A binder for this site on the 8-oxo-dGTP diphosphatase of Desulfonatronovibrio faced a mixed chemical problem. Tryptophans and aliphatic side chains formed an oily patch between the target's strands and its last helix, while acidic residues and exposed backbone lay alongside. Covering oily groups releases water favorably, but covering polar ones is costly unless their hydrogen bonds are replaced.

The target sequence: MEWIKVAAGIVVKESLVLIVKRPPGKTLAGFWEFPGGKAEPGESVENALKRELQEEISIKPVDFWLWTSIKKSYDHINAHVHFFIVNSFEGQVHSREKQELIWIHPADINEKDFLPADREILKKVVHIL

The starting minibinder, 72 residues long: MTFRELLKEKADELAVEYGLTEEQSYELFEEQVEKMRELGFEKQEVNASTRSAFNFFLRMLGVKVKEVAAAQ

Predicted structure:
Amino acid sequence: MEWIKVAAGIVVKESLVLIVKRPPGKTLAGFWEFPGGKAEPGESVENALKRELQEEISIKPVDFWLWTSIKKSYDHINAHVHFFIVNSFEGQVHSREKQELIWIHPADINEKDFLPADREILKKVVHIL
Amino acid sequence: MTFRELLKEKADELAVEYGLTEEQSYELFEEQVEKMRELGFEKQEVNASTRSAFNFFLRMLGVKVKEVAAAQ
Repeated sequence: MEWIKVAAGIVVKESLVLIVKRPPGKTLAGFWEFPGGKAEPGESVENALKRELQEEISIKPVDFWLWTSIKKSYDHINAHVHFFIVNSFEGQVHSREKQELIWIHPADINEKDFLPADREILKKVVHIL
Repeated sequence: MTFRELLKEKADELAVEYGLTEEQSYELFEEQVEKMRELGFEKQEVNASTRSAFNFFLRMLGVKVKEVAAAQ
């Protein structure tokens, strides 16, 4: 079974990170997560990151790096999620897809409200910031 | 130059710029080095492929230095 490539951005501004709320109609709607999405056919995860951040929150990542990745299975989908840390970006963050957005210190994120499969990543983010 | 070595140079520059004592600067520097070590970067060379990762640690150090300076 093939692993679907997913890009996620840990967008940092000072000590804060940007999180988004999964919209109604999606699996696990209402949980918070880092912004991102699936790579399209033939698209690199780096390009998927750039496209998804522009489409969802109106920013262009400028200084960013692939930090880590995880393989997870949920809802009959096998996803290989690549987490980029985004040190800097151009543009002003605002939702283009009617998602709730919040800038928040990682330690203030209620783990129980965060996407269950990504809680291990959240703990690591709390530690490195 | 390794992550640790370059961060030390930058930490010294920041301490002068923001008026931190040597003790304050060392504590903040060592905190960042511990994170570099845990993530496997401490002894890596800073080059074109690792620059963005280094920039992350440097920006986090800068945030902490400014917080300490503002509290004085």

All structures and binding changes here were predicted by computation, and none was measured. Each design made one or more swaps in the parent, meaning the best binder up to that point.

## Design 1: position 52

The first swap was p.Ser52Asn, in binder helix 3. The serine had packed against target Trp65 and hydrogen-bonded to target Asp63 and the Phe64 backbone, while its own backbone bonded to target Asn87.

Predicted binding was essentially unchanged, so the parent stayed. Asparagine kept the bonds to Phe64 and Asn87 and merely rested against Asp63, apparently an even trade.

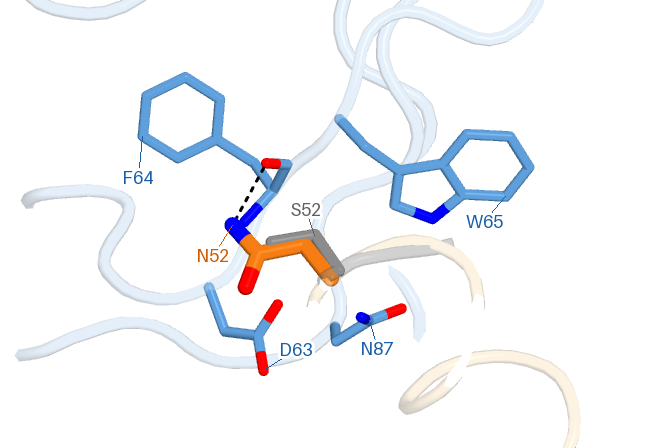
The p.Ser52Asn swap, with the old side chain gray, the new one orange, and target Asp63, Phe64, Trp65 and Asn87 blue. Throughout, dashed lines are the polar contacts of just the one model drawn; the text follows the consensus of the predictions, so the two can differ.

## Design 2: positions 38, 52 and 55

Next, p.Glu38Asn, p.Ser52Met and p.Asn55Gln came together. Binder Glu38, in helix 2, had touched and hydrogen-bonded to target His127, while Ser52 and Asn55 had both bonded to target Asp63.

The calculation strongly disfavored the combination and gave no reliable pose. Disturbing several polar contacts at once may have been responsible, but no one swap could be blamed.

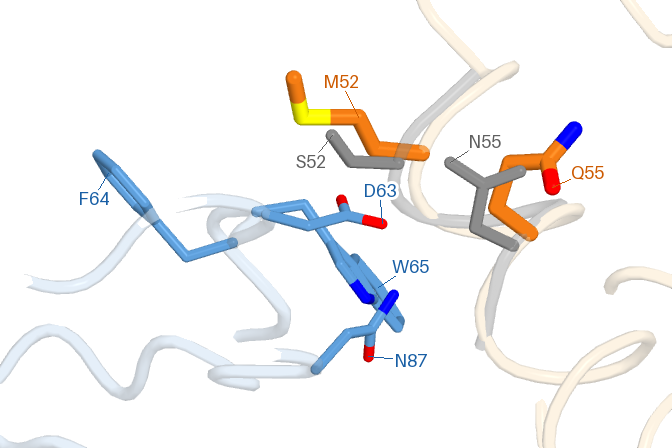
The p.Ser52Met and p.Asn55Gln swaps beside target Asp63, Phe64, Trp65 and Asn87.

## Design 3: position 52

With p.Ser52Gly, the binder no longer had the side chain that had met target Asp63, Phe64 and Trp65.

Predicted affinity rose, and this design became the parent. The glycine backbone hydrogen-bonded to target Trp65 as well as Asn87. Lacking a side chain, it probably let the helix sit closer to the target strand.

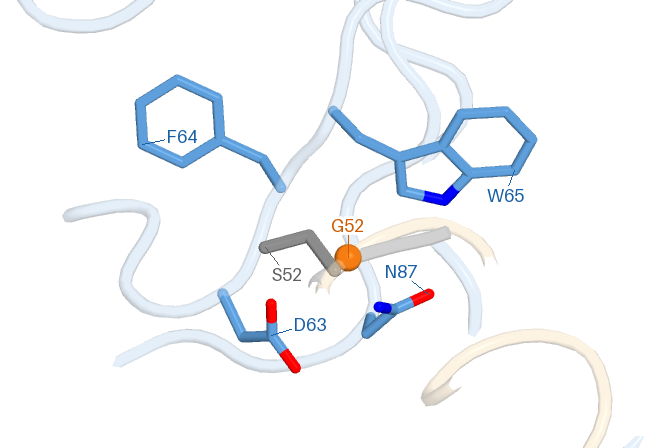
The p.Ser52Gly swap facing target Asp63, Phe64, Trp65 and Asn87.

## Design 4: positions 38, 59 and 63

This design combined p.Glu38Gln, p.Arg59Tyr and p.Val63Asn. Glu38 had engaged target His127, and in helix 3 Arg59 had leaned on target Asn87 and Val63 on target Glu14.

It underperformed badly in silico. Tyr59 reached target Val12 and Glu14, and Asn63 still touched Glu14, but Gln38 found no lasting partner. Binder Lys35 and Lys64 also let go of target Ile128 and Leu129, suggesting a weaker hold on the end of the target chain.

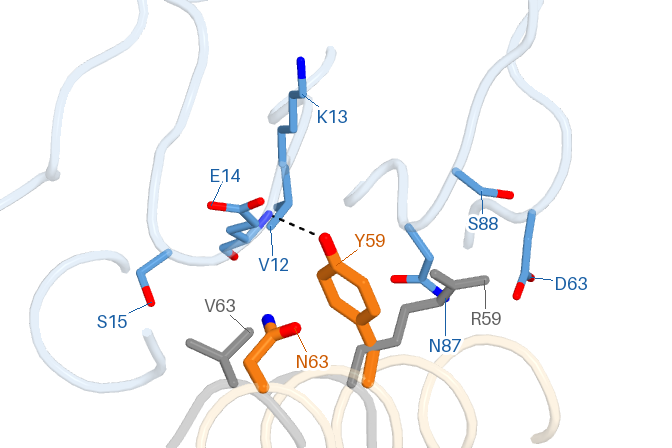
The p.Arg59Tyr and p.Val63Asn swaps near target Val12, Glu14 and Asn87.

## Design 5: position 39

In helix 2, p.Leu39Glu replaced a leucine that had rested against target Ile128.

Predicted binding was greatly reduced, and the binder could not be placed with confidence. A carboxylate beside a nonpolar surface was probably costly unless it could find a polar partner.

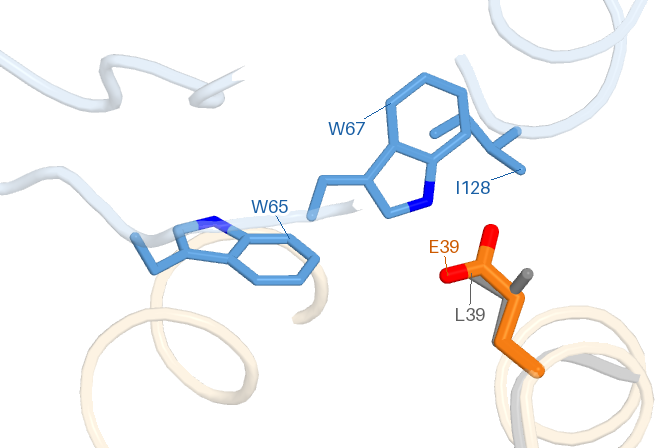
The p.Leu39Glu variant laid onto the parent's pose, with target Trp65, Trp67 and Ile128.

## Design 6: position 60

Binder Met60, in helix 3, had packed against target Leu129. The swap p.Met60Arg put a positive charge there, next to binder Arg59.

Predicted affinity fell steeply. No dependable pose was available to explain why, though neighboring arginines may have repelled or crowded each other.

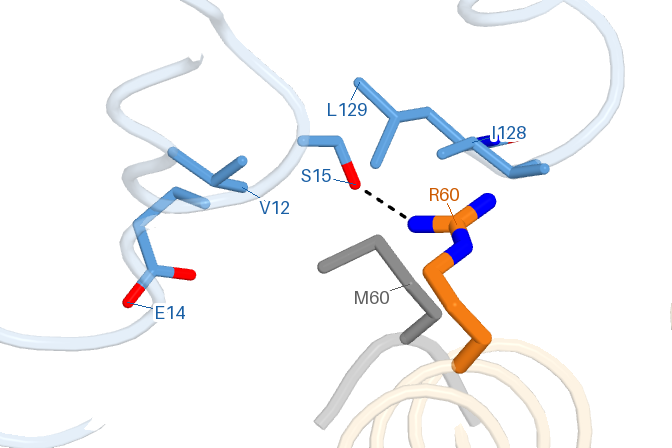
The p.Met60Arg swap near target Glu14, Ile128 and Leu129.

## Design 7: position 52

The swap p.Gly52Ala added a methyl group where the glycine backbone had bonded to target Trp65 and Asn87.

This was computed to be unfavorable. Alanine touched target Phe64 and Trp65 and kept the Asn87 bond, but lost the one to Trp65. It seemed to block glycine's close approach without offering serine's hydroxyl in return.

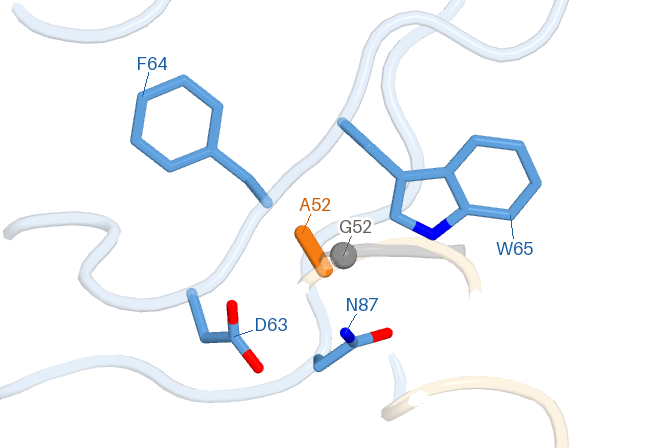
The p.Gly52Ala swap beside target Phe64, Trp65 and Asn87.

## Design 8: positions 35, 38 and 56

Here the swaps were p.Lys35Tyr, p.Glu38Phe and p.Phe56Met. From helix 2, Lys35 had touched target Ile128 and Glu38 target His127. From helix 3, Phe56 had nestled among target Trp65, Ile85, Ile128 and Leu129.

The set was heavily disfavored by the calculation, which settled on no clear complex. Losing the central aromatic ring was a plausible cause, although this design did not isolate it.

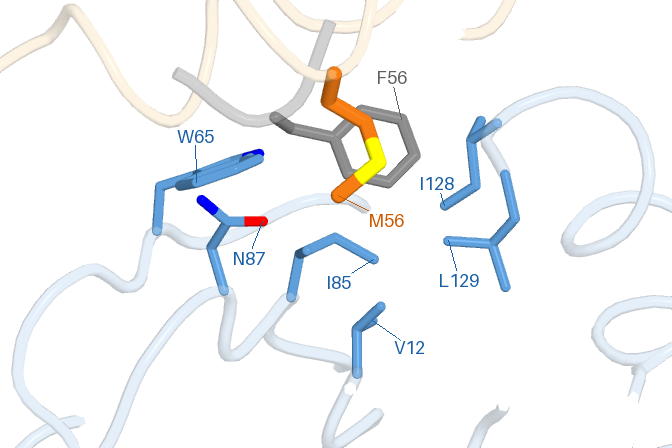
The p.Phe56Met swap among target Trp65, Ile85, Ile128 and Leu129.

## Design 9: positions 52, 59 and 60

Along helix 3 came p.Gly52Ser, p.Arg59Gln and p.Met60Arg. Gly52 had bonded to target Trp65 and Asn87, Arg59 had touched target Asn87, and Met60 had touched target Leu129.

Predicted binding was improved, and all three swaps passed into the new parent. Ser52 regained its original contacts, and Gln59 hydrogen-bonded to the target Asn87 backbone. Arg60 still lay against Leu129 while bonding to the target Glu14 backbone, a dual role that suits its aliphatic stem and polar tip. Binder Glu67 gained a bond to target Ser15, while binder Leu39 and Lys64 drew away from target Ile128 and Leu129.

Since p.Met60Arg alone had been disfavored, its effect seemed to depend on its company, perhaps on removing the charge at 59.

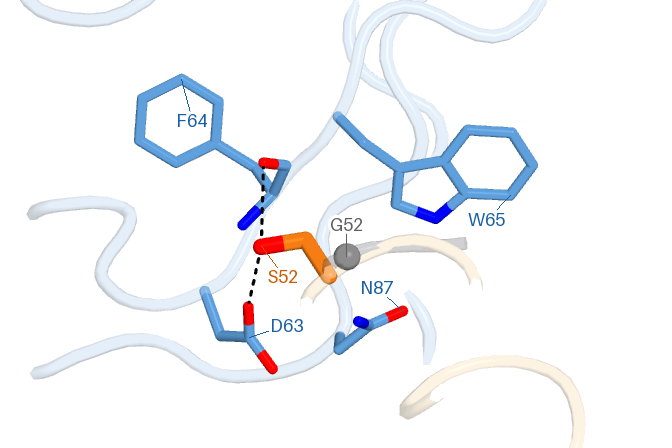
The p.Gly52Ser swap with target Asp63, Phe64, Trp65 and Asn87.

## Design 10: position 53

The swap p.Ala53Leu enlarged a helix 3 residue that had sat against target Trp65.

A large drop in predicted affinity followed. Leucine still touched Trp65, but binder Phe41, in a loop, lost that contact, and binder Glu38 stopped packing against target His127. The added bulk probably pushed the surfaces apart.

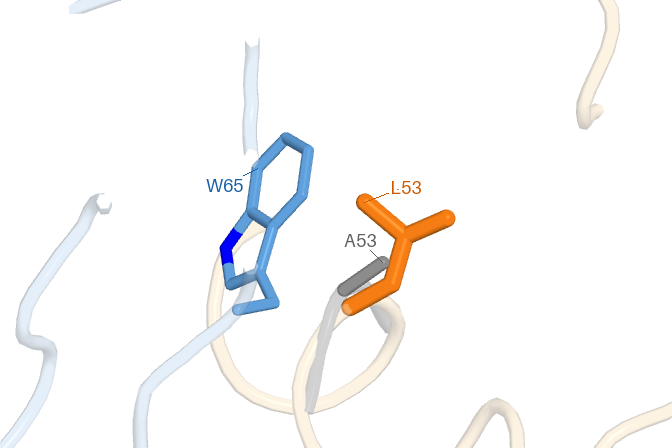
The p.Ala53Leu swap against target Trp65.

## Design 11: positions 39, 53 and 59

This design carried p.Leu39Phe, p.Ala53Arg and p.Gln59Val. Leu39 had only grazed target Trp67 and Ile128, Ala53 had met target Trp65, and Gln59 had bonded to target Asn87.

In silico, it underperformed the parent by a wide margin. Phe39 spread over the oily patch and Arg53 formed a salt bridge with target Asp63, yet Val59 made no persistent contact. Binder Glu38 moved from target His127 to Trp67, and Ser52 lost its bond to target Phe64. The new contacts apparently did not repay those displaced.

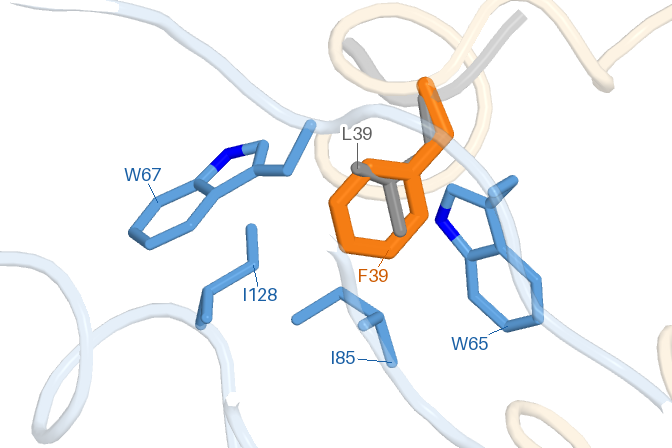
The p.Leu39Phe swap, with the parent laid onto the new pose, near target Trp65, Trp67, Ile85 and Ile128.

## Design 12: position 39

The swap p.Leu39Glu returned, now in a parent whose leucine only brushed target Trp67 and Ile128.

Again it was computed to be highly unfavorable, leaving the pose uncertain. With so little packing to lose, an unsatisfied charge seemed the likelier explanation.

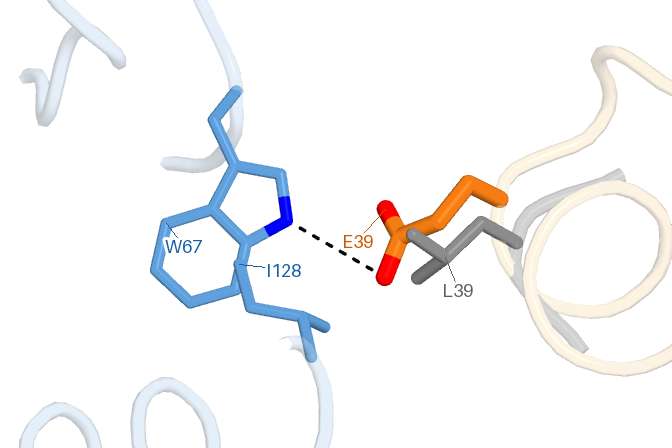
The p.Leu39Glu swap near target Trp67 and Ile128.

## Design 13: position 16

In helix 1, p.Val16Glu changed a residue that had made no sustained contact with the target.

Predicted affinity held about level, and the parent was retained. Glutamate also stayed clear of the target, which probably explained the indifference.

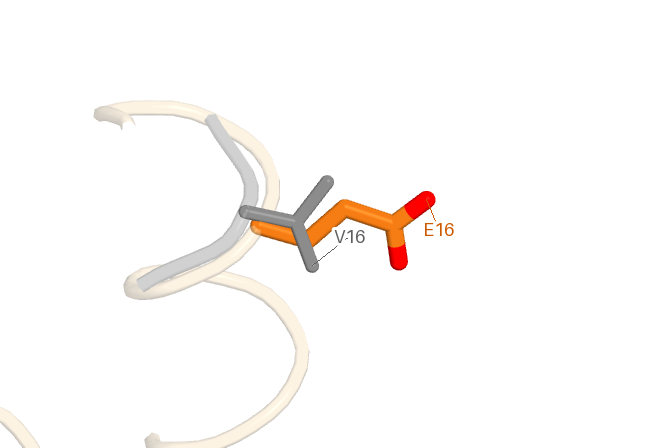
The p.Val16Glu swap, with no target residue near enough to draw.

## Design 14: position 59

With p.Gln59Arg, the original arginine replaced the glutamine that had bonded to the target Asn87 backbone.

Predicted binding was sharply reduced. Arginine touched Asn87 without that bond. This isolated the value of Gln59 beside Arg60 and, like design 6, suggested that adjacent arginines were poorly tolerated.

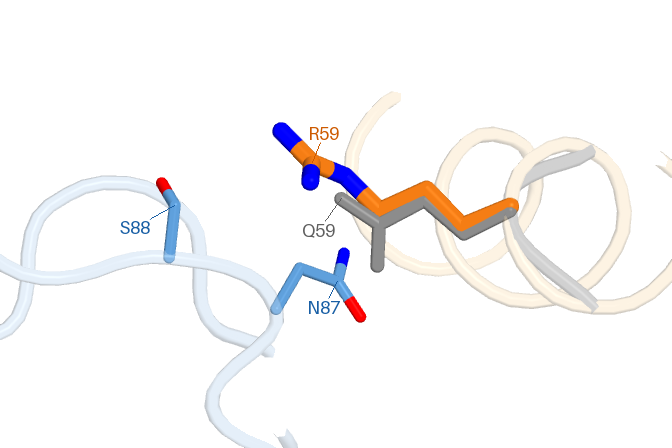
The p.Gln59Arg swap beside target Asn87 and Ser88.

## Design 15: position 56

Now p.Phe56Met was tried alone, replacing the ring that had lain among target Trp65, Ile85, Ile128 and Leu129.

The calculation strongly disfavored it, and no trustworthy pose emerged. Hydrophobicity alone seemed insufficient, perhaps because flexible methionine could not fill the space as a broad, rigid ring did.

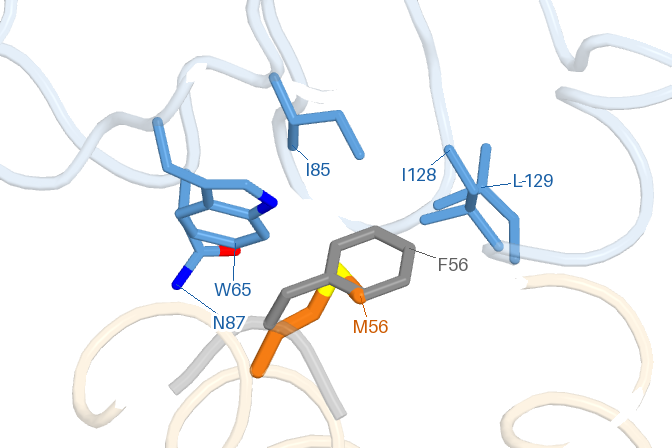
The lone p.Phe56Met swap with target Trp65, Ile85, Ile128 and Leu129.

## Design 16: positions 37, 39 and 52

The swaps were p.Arg37Lys, p.Leu39Glu and p.Ser52Gly. Arg37, in helix 2, had lacked a regular target partner, Leu39 had skimmed target Trp67 and Ile128, and Ser52 had bonded to target Asp63, Phe64 and Asn87.

Predicted binding was roughly unchanged, and the parent stood. Lys37 remained unengaged, Glu39 bonded to Trp67 and touched Ile128, and Gly52 bonded to target Trp65 and Asn87. Binder Glu67 lost target Ser15. Glycine may have allowed a fit that gave the carboxylate a partner, but its role was not separated from that of Lys37.

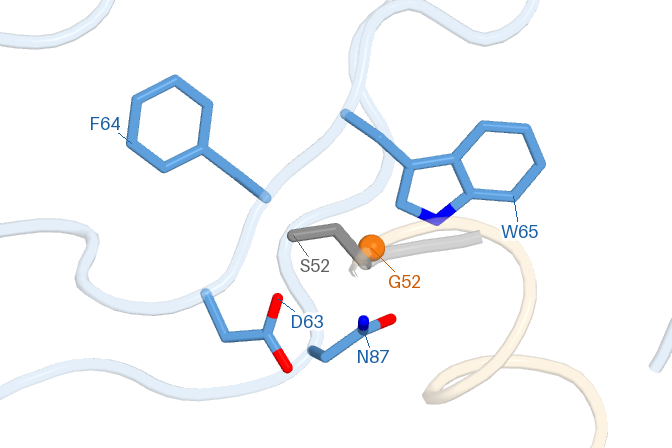
The p.Ser52Gly swap near target Asp63, Phe64, Trp65 and Asn87.

## Design 17: position 52

The swap p.Ser52Tyr put a phenol where serine had touched target Trp65 and bonded to target Asp63 and Phe64.

Predicted affinity plunged, with no convincing placement of the binder. The ring was probably too large for a position so near the target backbone.

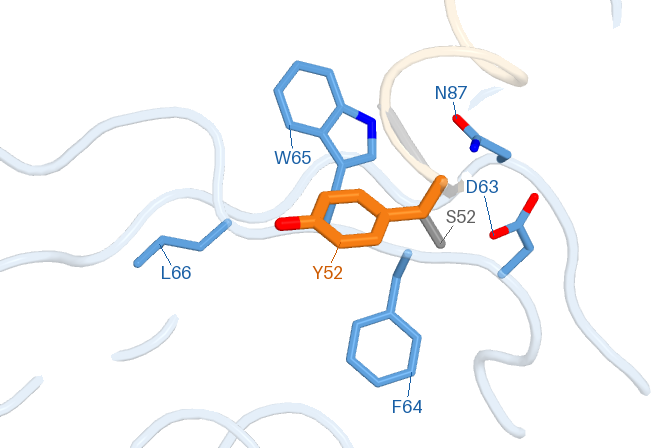
The p.Ser52Tyr variant laid onto the parent's pose, with target Asp63, Phe64, Trp65 and Asn87.

## Design 18: position 56

With p.Phe56Lys, a charged chain replaced the ring that had contacted target Trp65, Ile85, Ile128 and Leu129.

It was computed to be very unfavorable, and the pose was unresolved. Lysine likely sacrificed aromatic packing while bringing charge into an oily hollow.

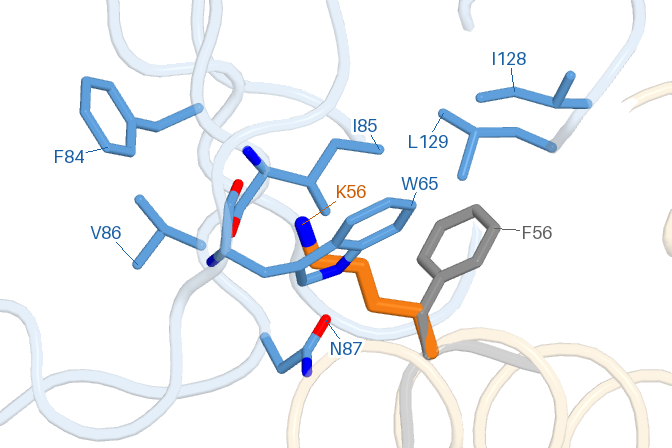
The p.Phe56Lys variant laid onto the parent's pose, with target Trp65, Ile85, Ile128 and Leu129.

## What the predictions favored

The best overall was design 9: MTFRELLKEKADELAVEYGLTEEQSYELFEEQVEKMRELGFEKQEVNASTRSAFNFFLQRLGVKVKEVAAAQ

Its predicted binding was far better than that of the starting binder, and its interface was modelled with confidence. Because position 52 had returned to serine, it differed only by p.Arg59Gln and p.Met60Arg.

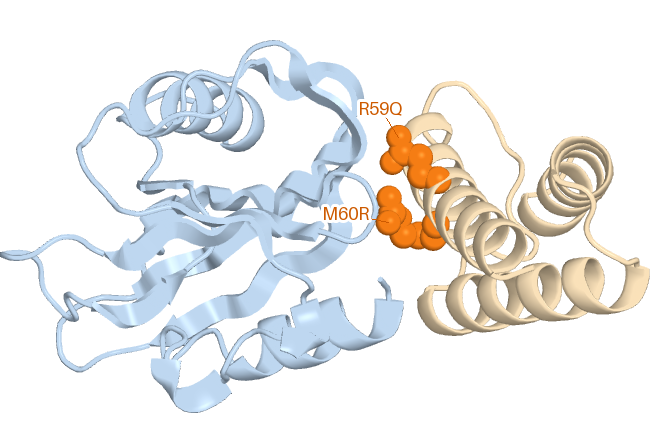
The whole final complex, with the target pale blue, the binder pale orange, and the side chains changed from the start as orange spheres.

The predictions favored an aromatic center, with binder Phe56 among target Trp65, Ile85, Ile128 and Leu129, and with binder Phe41 and a small Ala53 against Trp65. Binder position 52 suited either glycine or a compact hydrogen-bonding side chain such as serine.

Around that center, they favored polar side chains reaching the target backbone, especially Gln59 to target Asn87, paired with Arg60 to target Glu14. Binder Lys35 and Glu38 met target His127, and Asn55 met target Asp63, though none of those three was changed alone. The calculations argued against bulk at 52 or 53, losing the ring at 56, arginines at both 59 and 60, and glutamate at 39 without a hydrogen-bonding partner.